Interviewer: The target is an HPt domain-containing protein from Oceanospirillales: MLNMEMLRDFFGDEGEIREVLAQFVETTDSDIQQLEQAIEERDIGQIAELAHRIKGASQVIGAADLVRAVGELEADARTHDDHCFDELYAALAETYRHVSEEIQSL

The starting nanobody, numbered sequentially, is: EVQLVESGGGLVQPGGSLRLSCVGSGRALISSYNGWYRQAPGQEPEFLARISSSGSTRYADSVKGRFTISRDLAKSTVYLQMDYLKPEDTAVYYCNAANIRRMPLAWGQGTQVTVSS

Folding the sequences together gives this model.
Amino acid sequence: MLNMEMLRDFFGDEGEIREVLAQFVETTDSDIQQLEQAIEERDIGQIAELAHRIKGASQVIGAADLVRAVGELEADARTHDDHCFDELYAALAETYRHVSEEIQSL
Amino acid sequence: EVQLVESGGGLVQPGGSLRLSCVGSGRALISSYNGWYRQAPGQEPEFLARISSSGSTRYADSVKGRFTISRDLAKSTVYLQMDYLKPEDTAVYYCNAANIRRMPLAWGQGTQVTVSS
Repeated sequence: MLNMEMLRDFFGDEGEIREVLAQFVETTDSDIQQLEQAIEERDIGQIAELAHRIKGASQVIGAADLVRAVGELEADARTHDDHCFDELYAALAETYRHVSEEIQSL
Repeated sequence: EVQLVESGGGLVQPGGSLRLSCVGSGRALISSYNGWYRQAPGQEPEFLARISSSGSTRYADSVKGRFTISRDLAKSTVYLQMDYLKPEDTAVYYCNAANIRRMPLAWGQGTQVTVSS
């Protein structure tokens, strides 16, 4: 799920890669928790903002599956139709668990 | 909150030059790594260049000697000067910003570069 070649090309230093991945996990853990709460409160604006933030961070670390999952949630939050937040959040959370486990195995 | 907006793309003849700009919102470029990638349809993004938080630069072999990354923190802007352009340089060009010690990590929306006779 991680693109280590992309990370090495961009950062070059394994220590800096480890630091940025640790920051990603710490921040995204918090954003995922806030996202779950925003969904429960039906705060669509906050859902879109949090999804956008997670998507940007996921792009920088090269986590393509995570970009796709959170991108679908962000797109759904910006529609005027019925929303599928619970289903899309569940898919995002599963994808993030896999990415987080991969980061921890480094 | 952090937004990066690329500009300066367009159509250029082989052998020509373009300068891309990437304007960051707020404090997006402060203490950040900044870089450029490109992506052709159906391909994965290709690393081109980055400038570290301390100002050191690194380039992919495919563009070394032709492309130059620079940064103007007063204008909150990262540049990619592209010289001696070739048809294979045709792609959407993206900038990014990564602050190793704090969020945000950001990726721009892209600007099209087309090199054609």

Designer: All structures and binding effects here are computed rather than measured, so they may be mistaken.

Interviewer: The first candidate is N96A, in the binder's CDR3. What happens?

Designer: The modelled interaction gets stronger. Alanine keeps Asn96's contact with the target's Phe10, and a small nonpolar group may suit that ring. Binder Met103 also reaches target Gln23, while binder Phe47 leaves Phe10. This becomes the working design.

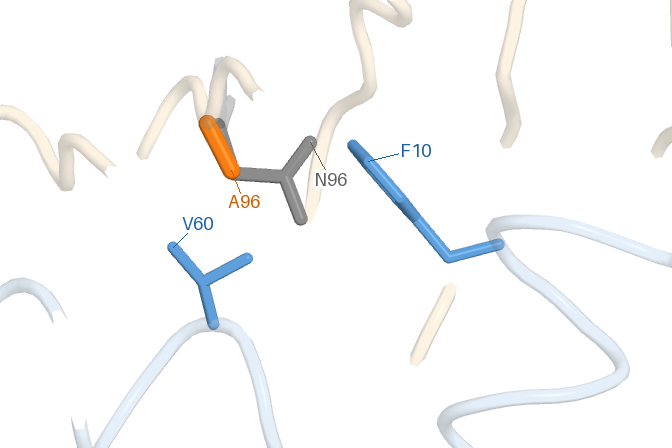
N96A near Phe10 and Val60, with the old side chain gray, the new one orange and target residues blue. Each close-up shows one of several predicted models, with close polar atoms joined by dashes; the text follows the consensus of the predictions, so the two can differ.

Interviewer: What about R50E/R101S/L105I?

Designer: The predicted effect is strongly negative, with no reliable placement of the binder. In the working design, Arg50 of CDR2 lies against the target's Phe10 and hydrogen-bonds to its backbone, which glutamate cannot do in the same way. In CDR3, Arg101 grazes target Gln23 and Leu105 fills a hydrophobic patch. I can't apportion the blame.

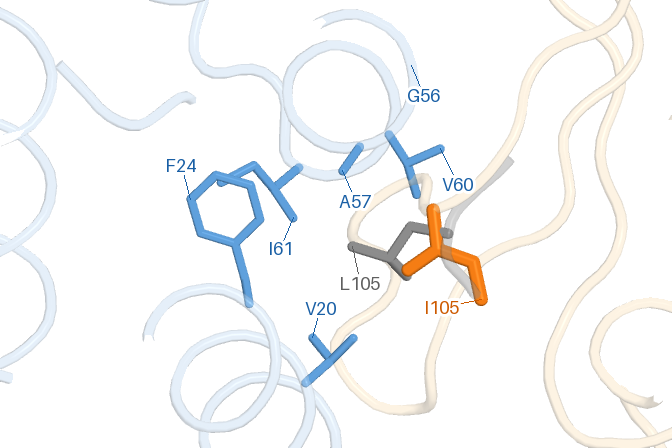
L105I overlaid on the earlier pose, near target Val20, Phe24, Ala57 and Val60.

Interviewer: And G35M/R50P/L105F?

Designer: The modelled interaction is much weaker, and the pose uncertain. Proline removes Arg50's hydrogen-bond donors, methionine adds bulk in CDR1 beside the target's Phe10, and phenylalanine enlarges binder position 105. Any of these could interfere.

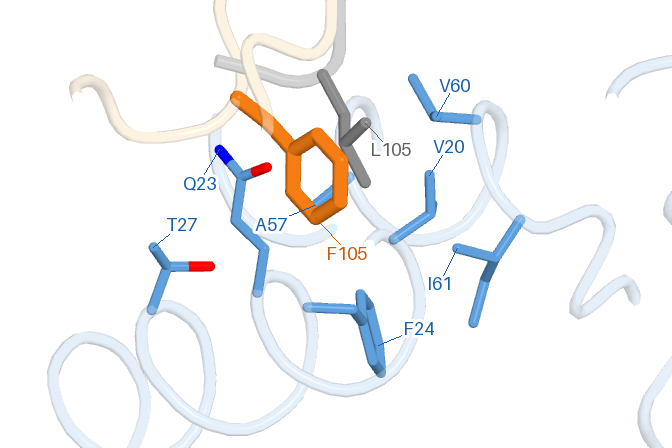
L105F with target Val20, Phe24, Ala57 and Val60.

Interviewer: What does L105I do alone?

Designer: It has a large negative predicted effect. Leu105 touches the target's Val20, Phe24, Ala57 and Val60, whereas isoleucine keeps only the last two. Both are hydrophobic, but branching nearer the backbone seems to give the wrong shape for this patch.

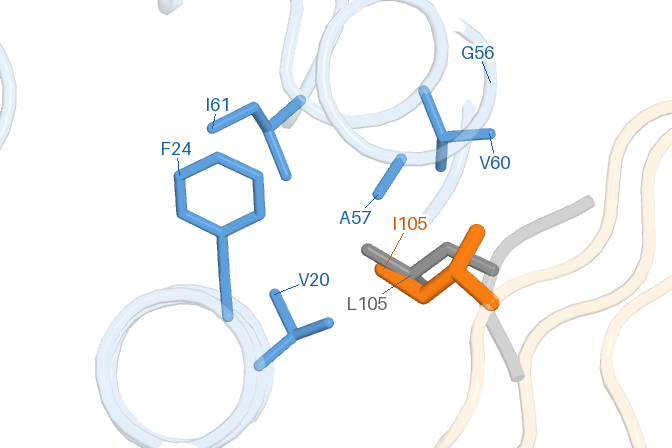
L105I among target Val20, Phe24, Ala57, Val60 and Ile61.

Interviewer: Next is Y33F/R58K/L105I.

Designer: The modelled interaction weakens sharply, leaving no dependable pose. Phenylalanine in CDR1 lacks the hydroxyl with which Tyr33 can hydrogen-bond to the target's Glu16, and lysine shortens CDR2's Arg58, which rests on target Asp9. L105I is costly alone, so the other two can't be judged.

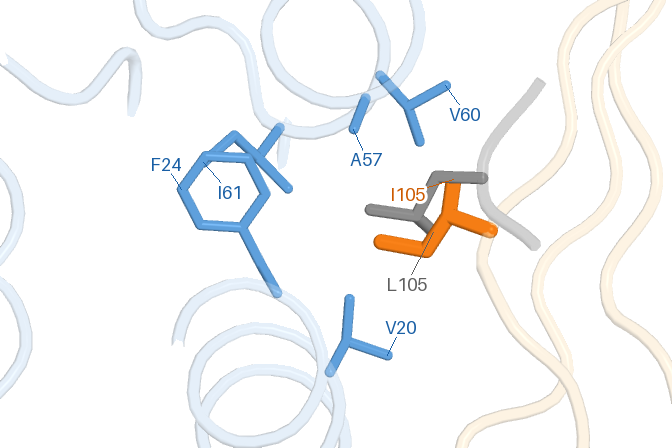
L105I beside target Val20, Phe24, Ala57 and Val60.

Interviewer: How does G35P/R101K/R102Q fare?

Designer: Its predicted effect is heavily negative, and its placement unresolved. Both binder arginines only brush the target's Gln23, and Gly35 only brushes target Phe10. Proline might distort the strand at position 35, but that swap isn't isolated.

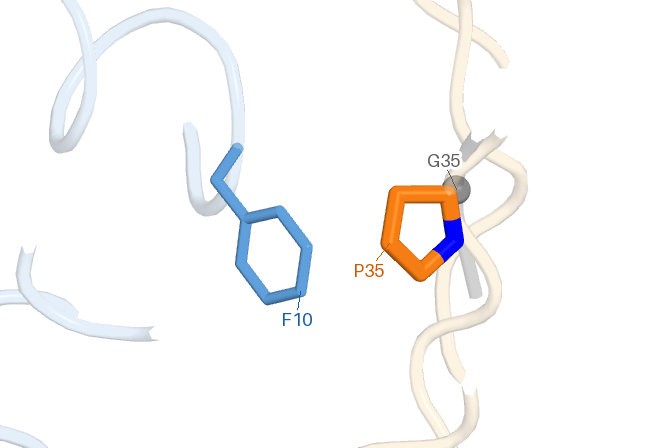
G35P beside target Phe10.

Interviewer: What about A98V, in CDR3?

Designer: The modelled interaction gets weaker. Ala98 touches the target's Phe11, and valine adds Phe10, as does binder Phe47. However, the binder's Ala96, Met103 and Leu105 lose target Phe10, Gln23 and Val20 respectively. The extra bulk may displace its neighbours, so we keep alanine.

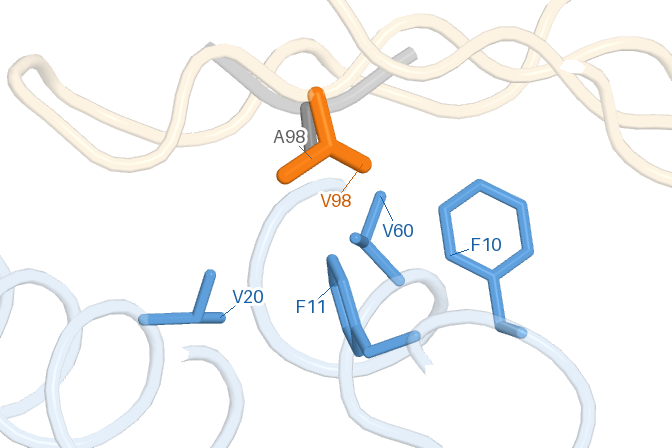
A98V with target Phe10, Phe11, Val20 and Val60.

Interviewer: And I100T, further along that loop?

Designer: The predicted effect is about neutral. Ile100 contacts the target's Phe11, Glu16 and Glu19, and its backbone hydrogen-bonds to Gln23. The smaller threonine trades these for Val20, while binder Phe47 and Met103 gain target Phe10 and Thr27. Gains may offset losses, and the working design stands.

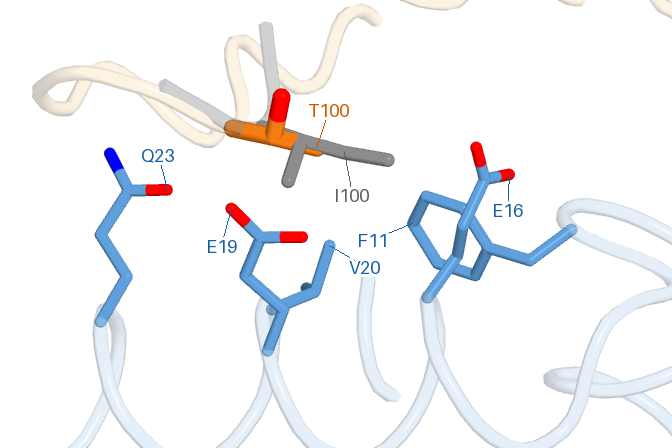
I100T near target Phe11, Glu16, Glu19, Val20 and Gln23.

Interviewer: What does P104T do, also in CDR3?

Designer: The modelled interaction becomes much stronger, and we carry it forward. Pro104 has no consistent contact, and threonine merely skims the target's Val60, so direct contact explains little. Replacing proline may let the loop settle differently. Binder Phe47 and Ala98 gain target Phe10, and binder Arg58 hydrogen-bonds to target Arg8's backbone. A like-charge approach between binder Glu1 and target Glu49 disappears, along with contacts to target Met6 and Glu16.

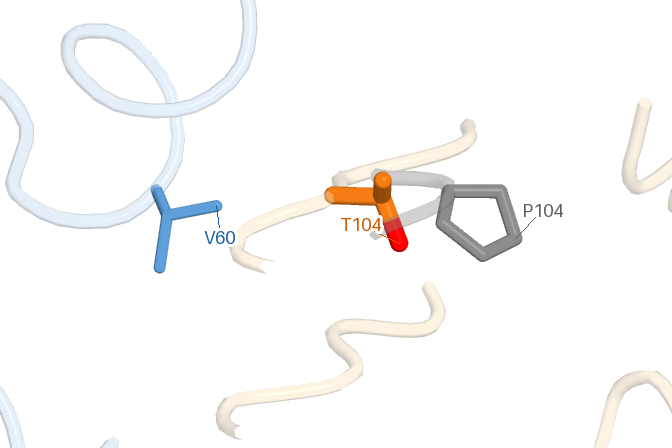
P104T near target Val60, with the old binder overlaid on the new pose.

Interviewer: Then comes A96N/I100T/R101K.

Designer: The predicted effect is positive, making this the working design. The restored Asn96 still touches the target's Phe10. Thr100 keeps target Phe11 and Val20 but drops Gln23, which Lys101 grazes as arginine did. Binder Met103 gains target Val20, and binder Ala98 loses Phe11. No swap earns individual credit. Since alanine was preferred at 96 earlier, the surroundings may matter.

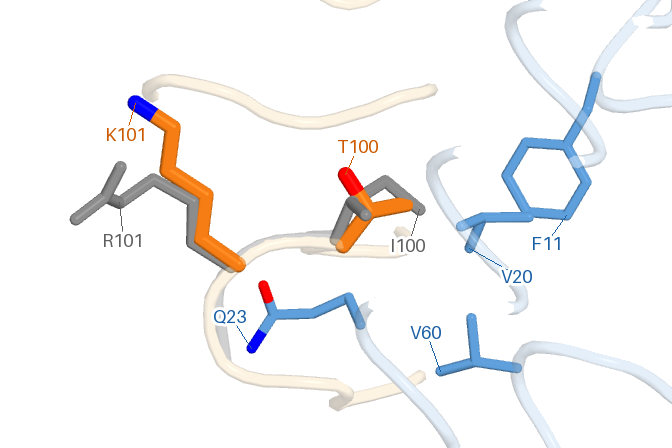
I100T and R101K with target Phe11, Val20, Gln23 and Val60.

Interviewer: What about N34D/R50G/A98N?

Designer: The modelled interaction is far weaker. By now Arg50 lies against the target's Phe10, hydrogen-bonds to the backbone of Phe10 and Phe11, and forms a salt bridge with Glu16. Glycine loses all that, and Asp34 in CDR1 loses a faint Phe10 contact. Asn98 moves from Phe10 to target Phe11 and Val60, bonding to Val60's backbone, while binder Tyr33, Phe47 and Asn96 also leave Phe10. I suspect the loosened hold on that ring matters.

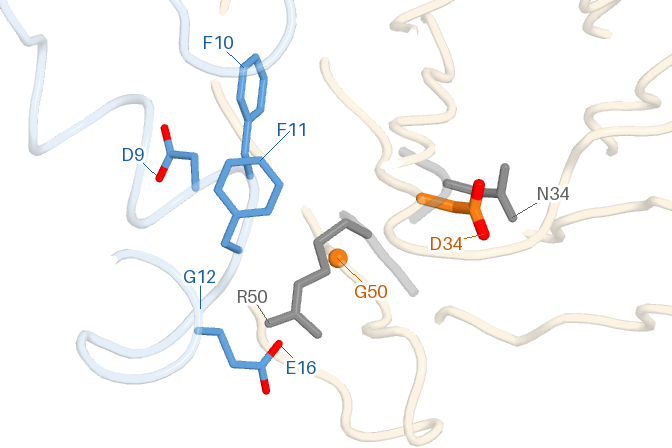
R50G and N34D near target Asp9, Phe10, Phe11 and Glu16.

Interviewer: And T104G alone?

Designer: A negative predicted effect. Glycine skims the target's Val60, as threonine does, and also Gly56, so contacts don't explain it. Perhaps proline restricts this loop too much and glycine too little.

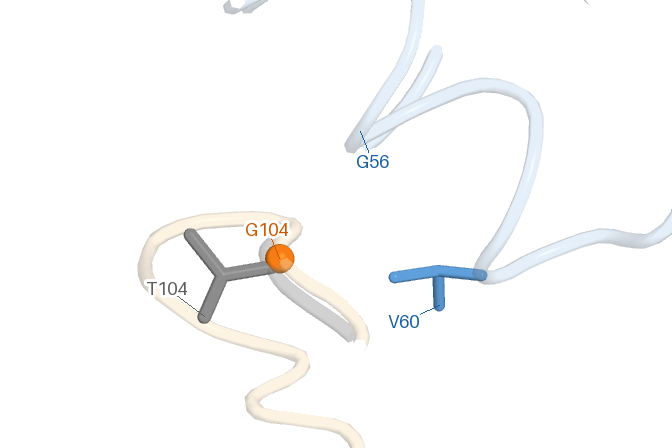
T104G near target Gly56 and Val60.

Interviewer: How about N34D/G35A/N96Q?

Designer: That weakens the modelled interaction greatly. Binder Ala35 now presses against the target's Phe10, but Gln96 scarcely reaches it and Asp34 loses touch. Crowding around the ring could be responsible, as could the added negative charge.

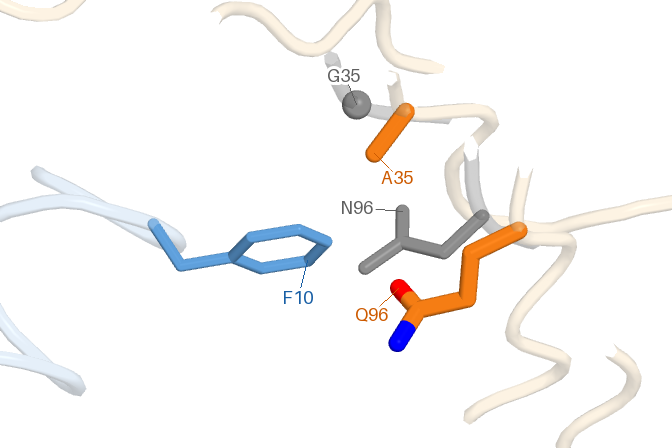
N96Q and G35A around target Phe10.

Interviewer: Next, R50G/R58Y/T104V?

Designer: The predicted effect is strongly negative, and the pose shifts. Gly50 forfeits arginine's hydrogen bonds and salt bridge. Tyr58 touches the target's Met6 and Asp9, but loses Arg58's bond to the Asp9 backbone and its Gly12 contact. Val104 makes no lasting contact. Binder Tyr37 also leaves target Phe10, and binder Met103 loses its backbone bond with target Ala57. Those polar links probably help position the binder.

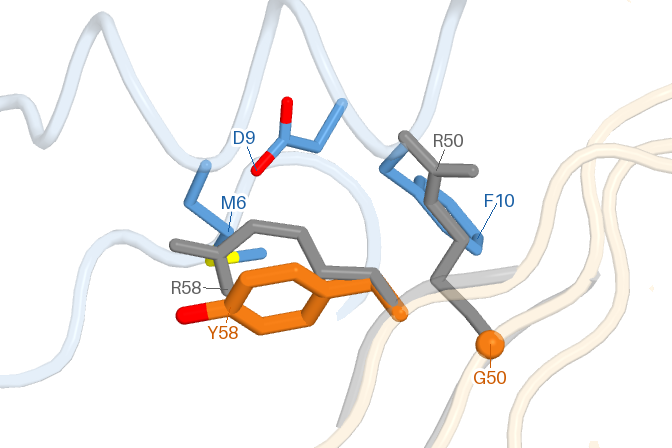
R58Y and R50G near target Met6, Asp9 and Phe10, with the old binder overlaid on the new pose.

Interviewer: What does L105Y do?

Designer: The modelled interaction is essentially unchanged. Leu105 now rests on the target's Gln59 and Val60, and tyrosine keeps both while adding Gly56. Binder Glu1 gains a hydrogen bond to target His52, and binder Ala98 reaches Val60. There seems to be room for a ring in this pose, but no net benefit, so leucine stays.

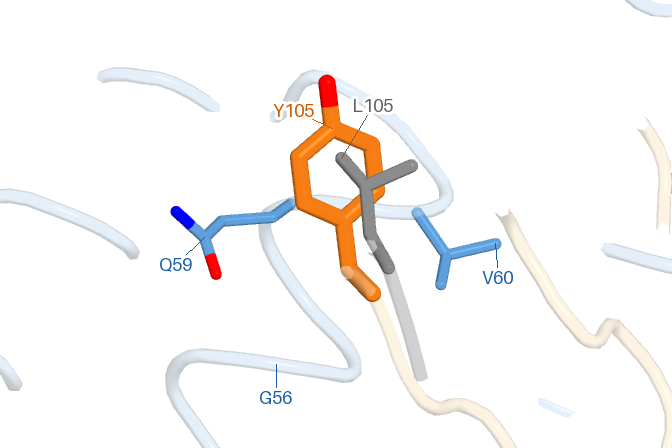
L105Y with target Gly56, Gln59 and Val60.

Interviewer: And N96Q by itself?

Designer: The predicted effect is negative. Both amides touch the target's Phe10, so the contacts give no clear reason. Glutamine is longer than alanine or asparagine and may fit less comfortably.

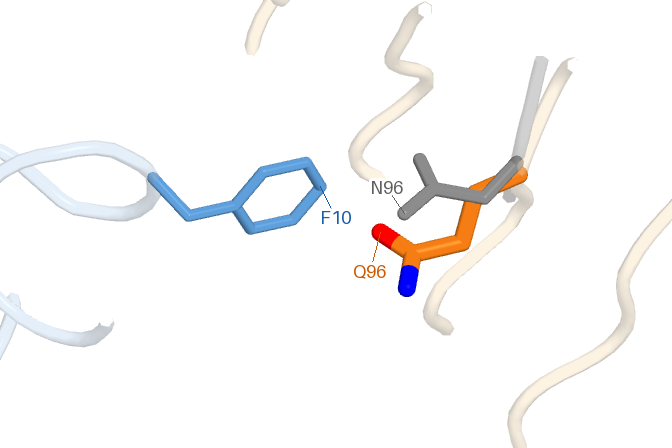
N96Q beside target Phe10.

Interviewer: What about G35Y/A98G/M103S?

Designer: The modelled interaction gets far weaker, with no trustworthy pose. Met103 spans the target's Val20, Gln23, Phe24, Ala57 and Val60, a largely hydrophobic surface that short, polar serine is unlikely to cover. Gly98 removes a methyl from beside target Phe10, and Tyr35 may crowd it. Their separate contributions are unknown.

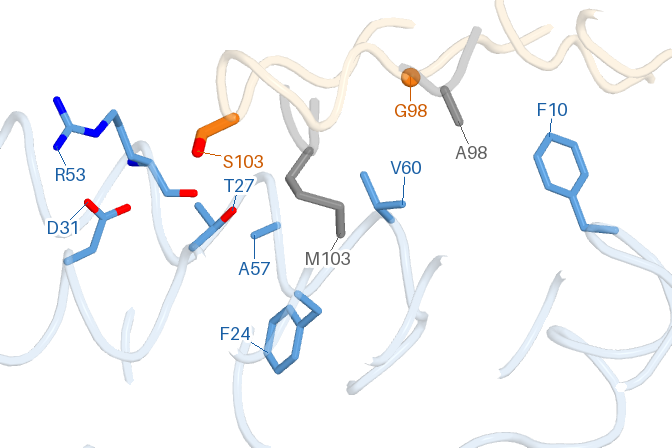
M103S and A98G overlaid on the earlier pose, near target Phe10, Phe24, Ala57 and Val60.

Interviewer: Which design comes out best overall?

Designer: The one carrying I100T/R101K/P104T, with Asn96 restored. Its modelled interaction is much stronger than the starting design's, and its interface is confidently predicted. Its sequence is: EVQLVESGGGLVQPGGSLRLSCVGSGRALISSYNGWYRQAPGQEPEFLARISSSGSTRYADSVKGRFTISRDLAKSTVYLQMDYLKPEDTAVYYCNAANTKRMTLAWGQGTQVTVSS

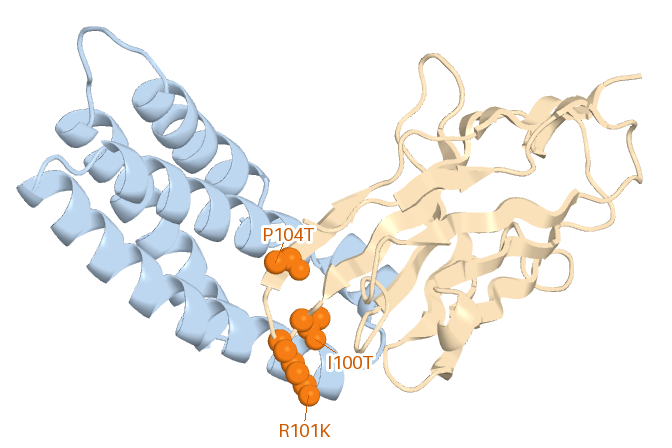
The final complex, with the target pale blue, the binder pale orange and side chains differing from the start as orange spheres.

Interviewer: So what does this target want from a binder?

Designer: The predictions favor enclosing the target's Phe10 with the binder's aromatic Tyr33, Tyr37 and Phe47 and small residues at 96 and 98. Binder Arg50 and Arg58 supply hydrogen bonds to the target backbone from Asp9 to Phe11, while Arg50 and Tyr33 engage target Glu16.

In CDR3, they favor a long hydrophobic Met103 across target Val20, Phe24, Ala57 and Val60, and threonine over proline or glycine at 104. Isoleucine or threonine serves at 100, and leucine or tyrosine at 105.

They argue against valine at 98, glutamine at 96 and, at least in the earlier pose, isoleucine at 105. Replacing Gly35, Arg50, Arg58 or Met103 also looks risky, though those swaps only appear in combinations.